Interviewer: What surface of the target does the binder cover?

Designer: A patch of strands and neighbouring loops on a PaaI family thioesterase from Comamonadaceae, mixing hydrophobic and charged side chains. All structures and outcomes here are computed, not measured.

Interviewer: The target sequence is: MRLIGAAQVPAPEGRVWVRLPELREELLNQLPAAHGGVIMALLDSVMSRAAGELPGAPSRTAVTVEMSSRFHRPGRGALLAEGWVVHATRSLCSCAAQLLDAEGRVVATGSGTFKYWLAPTTWQHHEKMPAKK

The starting antibody Fv, numbered sequentially along each chain, is: VH: DVQLQESGPSLVKPSQTLSLTCSVTGDSIEMYYWSWIRKFPGNRLEYMGYVNYQGKGFYNPSLKSRISITRDTSKNQYYLDLNSVTTEDTATYYCANFSLSYWGQGTLVTVSA VL: DIVLTQSPATLSVTPGNSVSLSCRASQSILDFLHWYQQKSHESPRLLIKYASTLESGIPSRFRGRGRGTRFRLSINSVETEDFGMYFCQQSYSSSYTFGGGTKLEIK

The predicted pose of the binder on its target:
């Protein structure tokens, strides 16, 4: 998320918020508006983080198994992604997300299934947020 | 143009529930987040919370046990309910959009025995 | 909560002079700081969004700057319609907060 200039910010209990304060030219499609890939990255990030931050979660890291997105309108200006857990088991977490423009209009919605990651021994590179013990 | 208008009682007795309506014209409320704010005597502004596009309310922790923000998309309205009011809840109440770029005109609610 | 401290509390100015108002945040809020004007018997009016972006319809004599914890609102050549209250507001956290305000009054 740092590559595109997005950051997690304080959110209400049970929610994860990630803001993208500026849509740099490199993040735009032909319209122009936020590229669909940028929107999907924001939706994925807030859902994955919501799964990992769930109280009682077996891991702070949850990896995407599948996600779906629906685009409702072009995204322009500062964007806010919100993610939350819908349902969790010991190994899987179903999450939802939405992306808002600066006026609170829904740009896109998302859903996904995430698997809790229990420190695989063969994977040495990581792009995840640091977890607090 | 989107316009917001608060309505409700101007006088509420202590221990009662303060109930206000925000009527929105010029656009549907359905796919937006909507806020309530109040301004106390002495010019202190307090953000009270919002309702999201699915109808779930999110509240200032100082008010969480007493506040409910809800909506009715069929009437294009959203609502504030504040329970168990005291004289310290006397304020001008505003509805606004999520970014606080559009505000209603405000309604003064006095809490007095 | 993120505390916004505005200074001065009151600023007396002769029309035509320029002024600068301060807002300080208790922690970094990046550029998620907005400025409002509120005149007597009116609702707050958004002037500046995201620290430095002028809202449509606001005169160019208003200018915002800052990032992180320190923000300023400048008014070049104050006009009589500019007197009133000025508030900063942060949207960095979902628990939006306002500064205590600066009253701009005629000297």
């Amino acid at each position: 998320m740092r590559l595109i200039g997005a950051a997690q910010v304080p959110a209400p209990e049970g929610r994860v918020w990630v803001r993208l304060p500026e849509l740099r030219e490199e993040l735009l499609n032909q319209l122009p508006a936020a590229h669909g890939g940028v929107i999907m990255a924001l939706l994925d990030s807030v859902m994955s983080r919501a799964a990992g931050e769930l109280p009682g979660a077996p891991s702070r890291t949850a990896v995407t198994v599948e996600m779906s997105s629906r685009f409702h309108r072009p995204g322009r200006g500062a964007l806010l992604a919100e993610g939350w857990v819908v349902h969790a088991t010991r190994s899987l977490c179903s999450c939802a997300a939405q992306l808002l423009d600066a006026e609170g209009r829904v740009v896109a919605t998302g859903s996904g299934t995430f698997k809790y990651w229990l420190a695989p021994t063969t994977w040495q590179h990581h792009e995840k947020m640091p977890a607090k013990k | 143009d989107v316009q917001l208008q608060e309505s409700g009682p101007s006088l509420v007795k202590p221990s009662q529930t303060l109930s206000l309506t925000c009527s929105v014209t010029g656009d549907s409320i359905e796919m937006y987040y909507w806020s309530w704010i109040r301004k106390f005597p002495g010019n202190r502004l307090e953000y009270m919370g919002y309702v999201n596009y699915q109808g779930k309310g999110f509240y200032n922790p100082s008010l969480k046990s007493r506040i409910s923000i809800t909506r009715d998309t069929s009437k294009n309205q959203y609502y504030l309910d504040l329970n168990s009011v005291t004289t310290e809840d006397t304020a001008t109440y505003y509805c606004a959009n999520f970014s606080l770029s559009y505000w209603g005109q405000g309604t003064l609610v006095t809490v007095s025995a | 909560d993120i505390v916004l401290t505005q200074s001065p509390a009151t600023l007396s100015v002769t029309p035509g002079n320029s002024v600068s108002l301060s807002c300080r945040a208790s922690q970094s809020i990046l550029d998620f700081l907005h400025w409002y004007q509120q005149k007597s018997h009116e609702s707050p009016r958004l002037l500046i969004k995201y620290a430095s972006t002028l809202e449509s319809g606001i005169p160019s004599r208003f200018r915002g700057r800052g990032r992180g914890t320190r923000f300023r609102l400048s008014i070049n050549s104050v006009e009589t319609e500019d007197f009133g209250m000025y508030f900063c507001q942060q949207s960095y956290s979902s628990s939006y907060t306002f500064g205590g305000g600066t009253k701009l009054e005629i000297k």

What happens with heavy F58D+S101F?

Designer: Heavy F58 rests against target P12 and R15, and heavy S101 hydrogen-bonds to target E103. The modelled interface deteriorates sharply, leaving no reliable pose. Losing either the ring or the hydroxyl could be responsible.

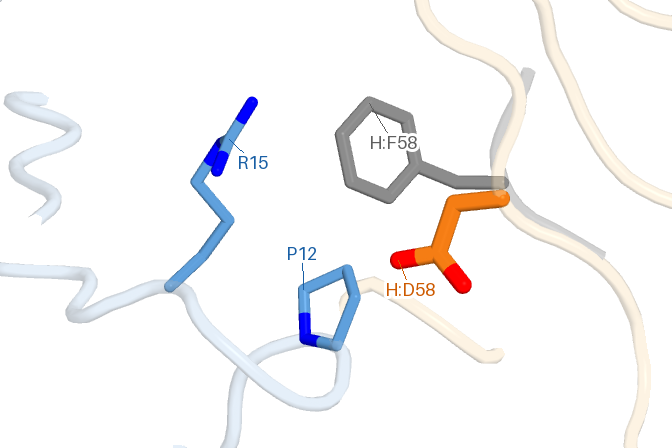
Heavy F58D, overlaid on the earlier pose, near target P12 and R15, with old side chains gray, new ones orange and target residues blue. These views use one predicted model apiece and draw its polar contacts as dashes; the text counts only contacts that most of the models share.

Interviewer: And heavy Y53P+F58P?

Designer: Heavy Y53 hydrogen-bonds to target Q98 and lies against Q98 and V106, while F58 covers P12 and R15. The modelled interface deteriorates. The prolines keep that packing and new contacts appear nearby, but the bond from position 53 disappears. Its loss, or proline's constraint on the CDR-H2 backbone, may be the cost.

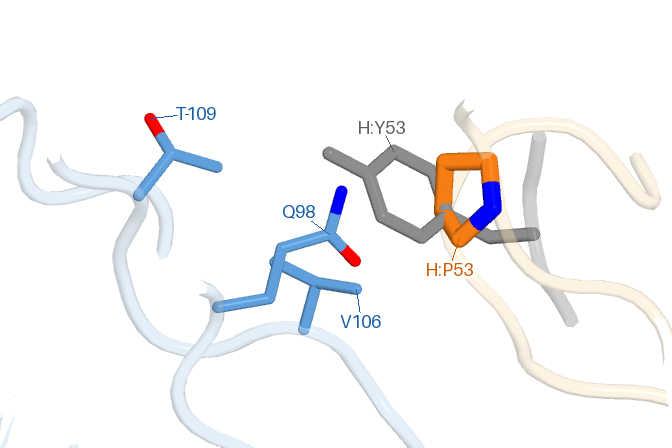
Heavy Y53P with target Q98, V106 and T109.

Interviewer: What about heavy F58N alone?

Designer: This replaces only the ring on target P12 and R15, and the modelled interface deteriorates. Asparagine reaches P12 but loses R15. An aromatic face probably suits both a proline ring and an arginine better than a small amide does.

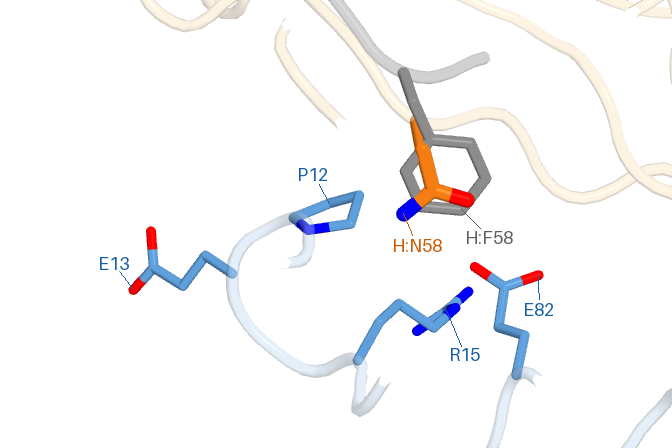
Heavy F58N with target P12, E13, R15 and E82.

Interviewer: How does light D31W+S91I+S94N fare?

Designer: Light D31 grazes target P21, and light S91 has a backbone hydrogen bond to R19. Light S94 bonds backbone to backbone with P10 and contacts A11, P12 and W17. The modelled interface deteriorates greatly, with no trustworthy pose. Crowding is plausible, but no single mutation can be blamed.

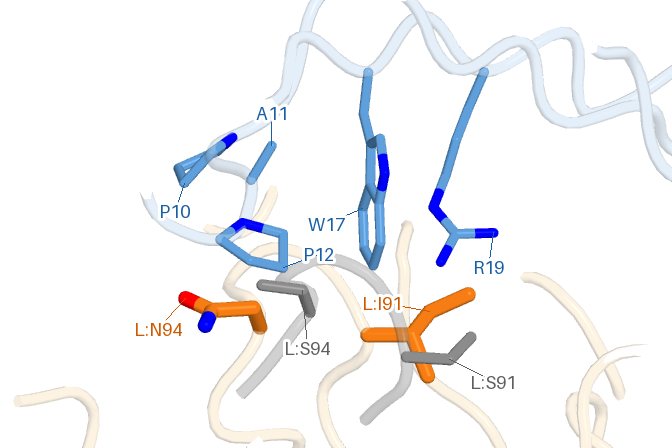
Light S94N+S91I with target P10, A11, P12, W17 and R19.

Interviewer: What does heavy Y50K with light S93R do?

Designer: Heavy Y50 sits against target W17, and light S93 against P10. Here the modelled interface deteriorates severely, and the binder's placement becomes uncertain. Both mutations bring positive charge to nonpolar contacts near target R15 and R19, which may be unfavorable.

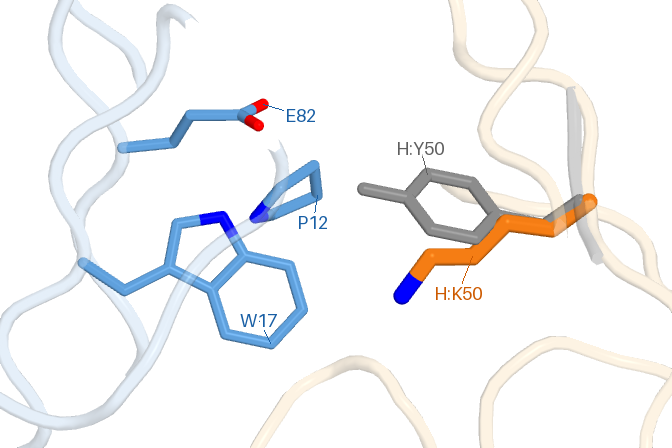
Heavy Y50K, overlaid on the earlier pose, with target P12, W17 and E82.

Interviewer: And heavy S99R with light Y50G?

Designer: Heavy S99 brushes target A102 and E103, and light Y50 leans on A78. The modelled interface deteriorates markedly, with no dependable pose. Arginine might not fit, or glycine might loosen CDR-L2; this trial cannot separate them.

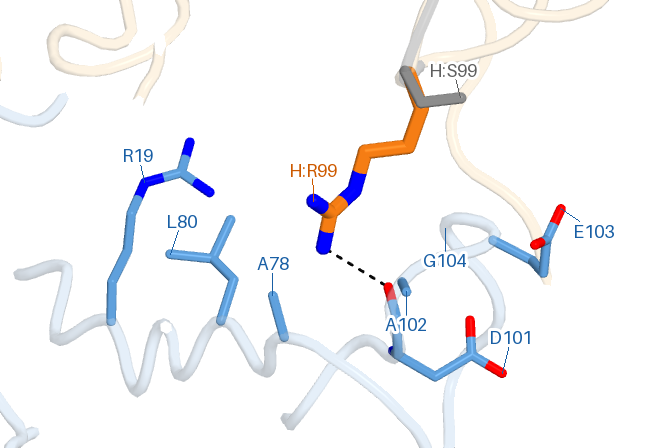
Heavy S99R with target R19, A78, L80 and D101 through G104.

Interviewer: What about heavy F98S?

Designer: Heavy F98, in CDR-H3, nestles among target W17, L80, L100 and G104. With this one mutation, the modelled interface deteriorates drastically and no convincing pose remains. Serine presumably leaves that hydrophobic patch unfilled, suggesting the ring is an anchor.

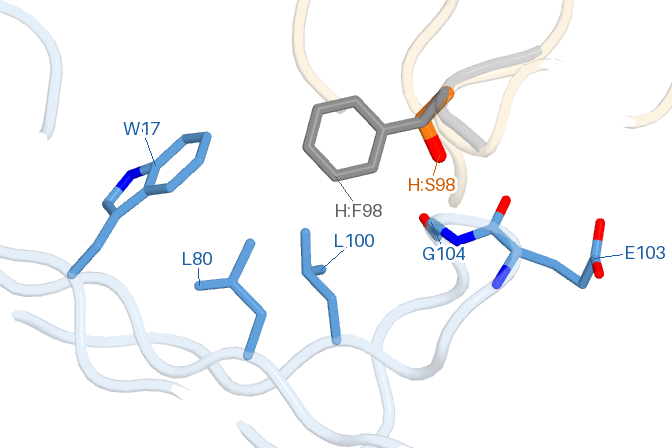
Heavy F98S, overlaid on the earlier pose, with target W17, L80, L100, E103 and G104.

Interviewer: How about heavy Y50L with light S91D?

Designer: Heavy Y50 contacts target W17, and light S91 has its backbone bond to R19. The modelled interface deteriorates badly, and the pose is unreliable. Leucine may be a poor substitute for a ring beside tryptophan, though the aspartate's part is unresolved.

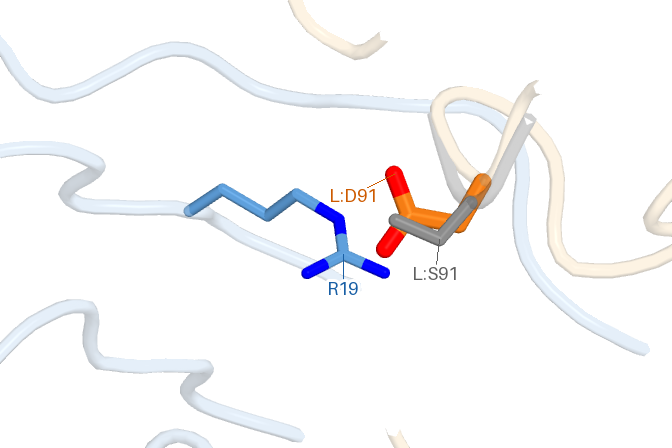
Light S91D with target R19.

Interviewer: And heavy F98K with light Y96T?

Designer: Heavy F98 occupies the patch around target W17, L80 and L100, while light Y96 just reaches R19. The modelled interface deteriorates steeply, without a credible pose. Burying lysine's charge there is probably costly, although the threonine may contribute.

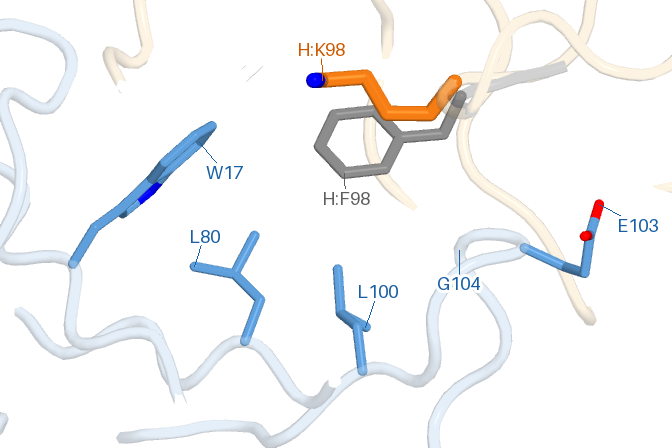
Heavy F98K, overlaid on the earlier pose, with target W17, L80, L100, E103 and G104.

Interviewer: What happens with light Y50L?

Designer: Light Y50 rests on target A78. The modelled interface is essentially unchanged. Leucine only skims P21 and A78, so the tyrosine's packing seems to add little in this design.

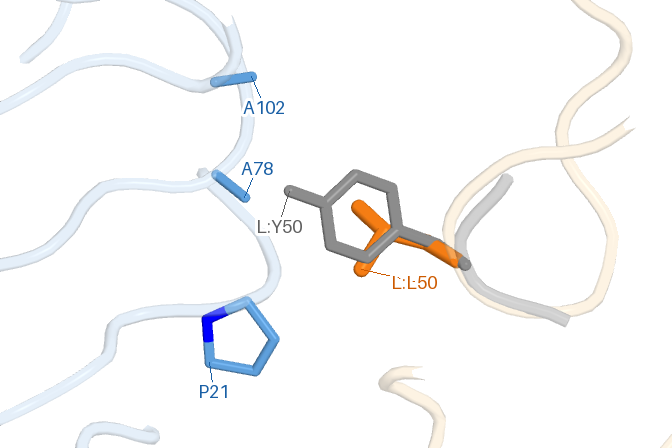
Light Y50L with target P21, A78 and A102.

Interviewer: And light Y50N?

Designer: The same tyrosine on target A78 becomes a small amide, and the modelled interface holds steady. Asparagine also just brushes P21 and A78, so this position apparently accepts polar and nonpolar side chains. The starting design remains the current lead.

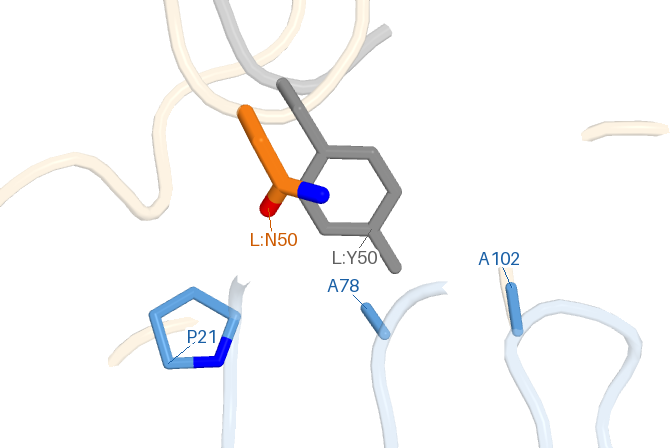
Light Y50N with target P21, A78 and A102.

Interviewer: What does heavy Y53S do?

Designer: It removes the tyrosine that bonds to target Q98 and presses on Q98 and V106. The modelled interface improves, making this the current lead. Serine keeps the hydrogen bond but gives up the packing, and heavy Y33 stops packing on Q98 too. A compact hydroxyl may fit more easily, though the contacts alone don't explain the gain.

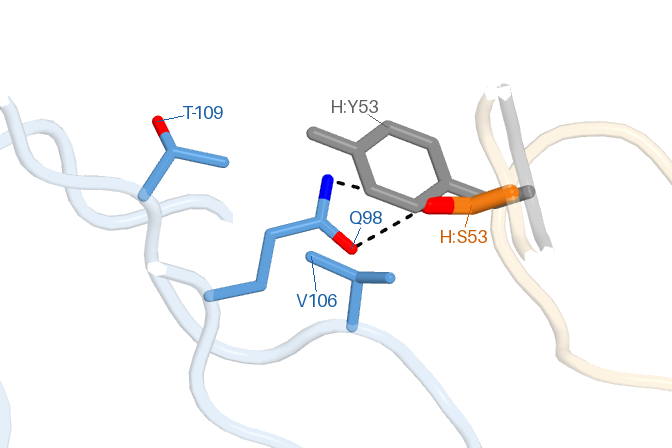
Heavy Y53S with target Q98, V106 and T109.

Interviewer: On that background, what about heavy Y102R with light S91D?

Designer: Heavy Y102 grazes target E103, and light S91 makes the backbone bond to R19. The modelled interface improves, and both mutations join the current lead. Light D91 keeps that bond and adds a salt bridge to R19, while heavy R102 only brushes E103. Charge matching probably helps, though neither mutation is isolated. It also suggests heavy Y50L was the trouble in the earlier pairing with S91D.

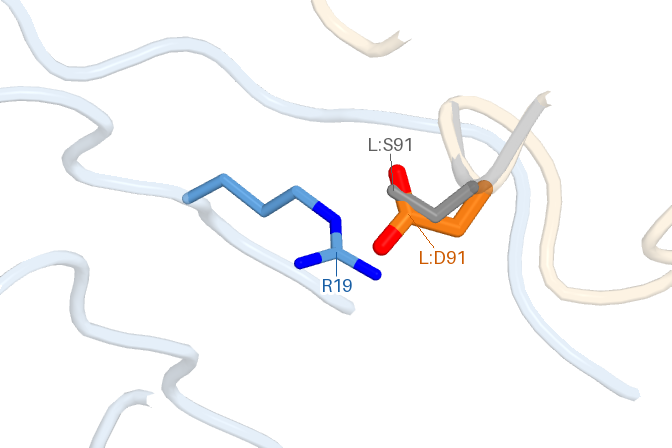
Light S91D with target R19.

Interviewer: How does heavy Y50F compare?

Designer: Heavy Y50 lies on target W17. Without its hydroxyl, the modelled interface stays about level, so the current lead keeps tyrosine. Phenylalanine contacts both W17 and P12, suggesting the ring is what matters.

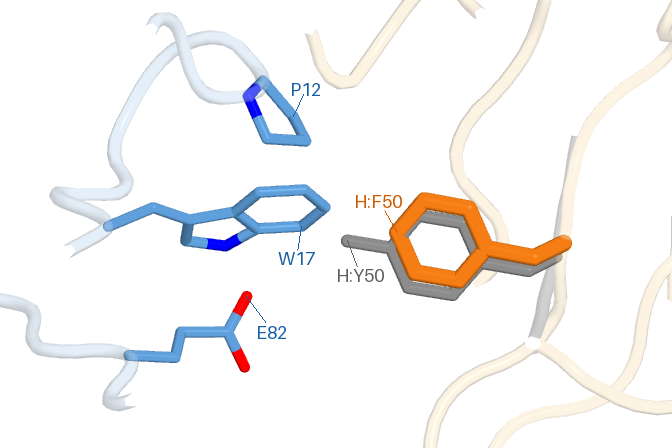
Heavy Y50F with target P12, W17 and E82.

Interviewer: And heavy F58L+S99P?

Designer: Heavy F58 covers target P12 and R15, and heavy S99 now hydrogen-bonds to the backbone of A102. The modelled interface deteriorates, so neither is kept. Leucine loses R15, as asparagine did. Proline trades the hydrogen bond for packing on E103 and G104, and heavy F98 loses G104. Either mutation could outweigh the contacts gained elsewhere.

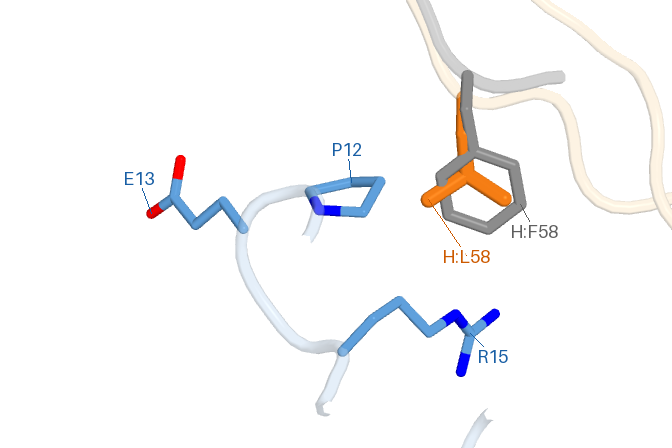
Heavy F58L with target P12, E13 and R15.

Interviewer: What about heavy S99L with light S94W+Y96F?

Designer: Heavy S99 bonds to target A102, light S94 lies along P10, A11, P12 and W17, and light Y96 barely reaches R19. The modelled interface improves, and all are carried forward. Light W94 keeps the serine's contacts, including the backbone bond to P10, and light F96 settles against W17. Heavy L99 only grazes R19 and A102, light Y50 gains a hydrogen bond to R19, and heavy F98 loses L80 and G104. More aromatic surface around W17 may explain the gain, but the credit cannot be divided.

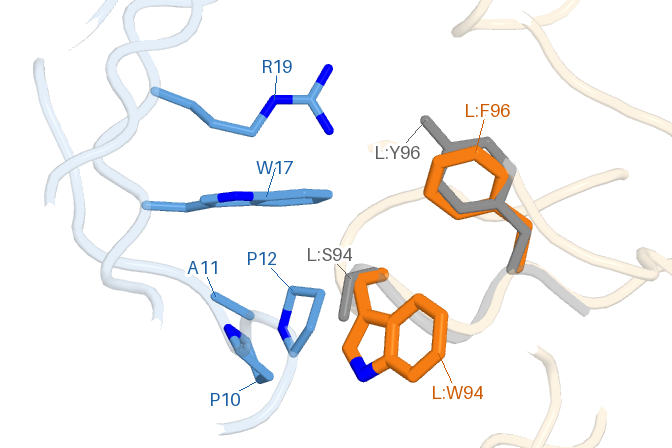
Light S94W+Y96F with target P10, A11, P12, W17 and R19.

Interviewer: Which design is best overall?

Designer: The one combining heavy Y53S+S99L+Y102R with light S91D+S94W+Y96F. Its modelled interface improves greatly on the start and is confidently predicted, with heavy R102 now forming a salt bridge to target E103.

Its sequence is: VH: DVQLQESGPSLVKPSQTLSLTCSVTGDSIEMYYWSWIRKFPGNRLEYMGYVNSQGKGFYNPSLKSRISITRDTSKNQYYLDLNSVTTEDTATYYCANFLLSRWGQGTLVTVSA VL: DIVLTQSPATLSVTPGNSVSLSCRASQSILDFLHWYQQKSHESPRLLIKYASTLESGIPSRFRGRGRGTRFRLSINSVETEDFGMYFCQQDYSWSFTFGGGTKLEIK

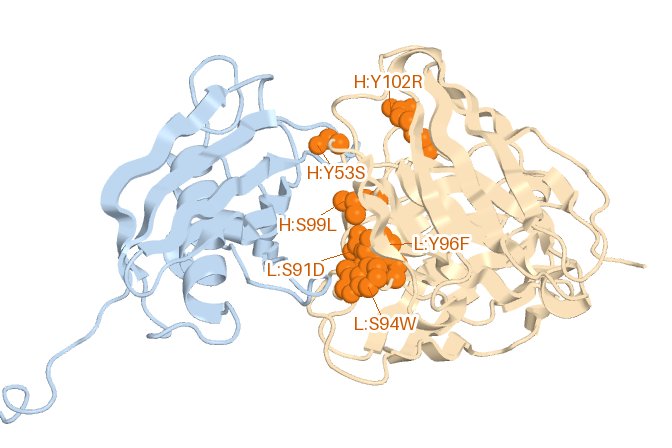
The final complex, with the target pale blue, the binder pale orange and side chains differing from the start as orange spheres.

Interviewer: So what does this target want from a binder?

Designer: The predictions favor aromatic cover over its nonpolar surface: heavy F98 on target W17 and L100, tyrosine or phenylalanine at heavy 50 beside W17, and heavy F58 across P12 and R15. Light W94 and F96 extend that cover, though their support comes from a combined trial.

Around it, they favor matched polar partners: a small hydroxyl at heavy 53 for target Q98 and, as a pair, light D91 for R19 and heavy R102 for E103. The best design also retains heavy Y33's hydrogen bonds to E82 and Q98, and backbone pairing with P10, G104 and V106. Light 50 tolerated leucine or asparagine in the starting design.

The predictions argue against a small polar residue at heavy 98 or 58. Less certainly, since those mutations came in pairs, they discourage lysine against W17, leucine at heavy 50 and prolines in CDR-H2.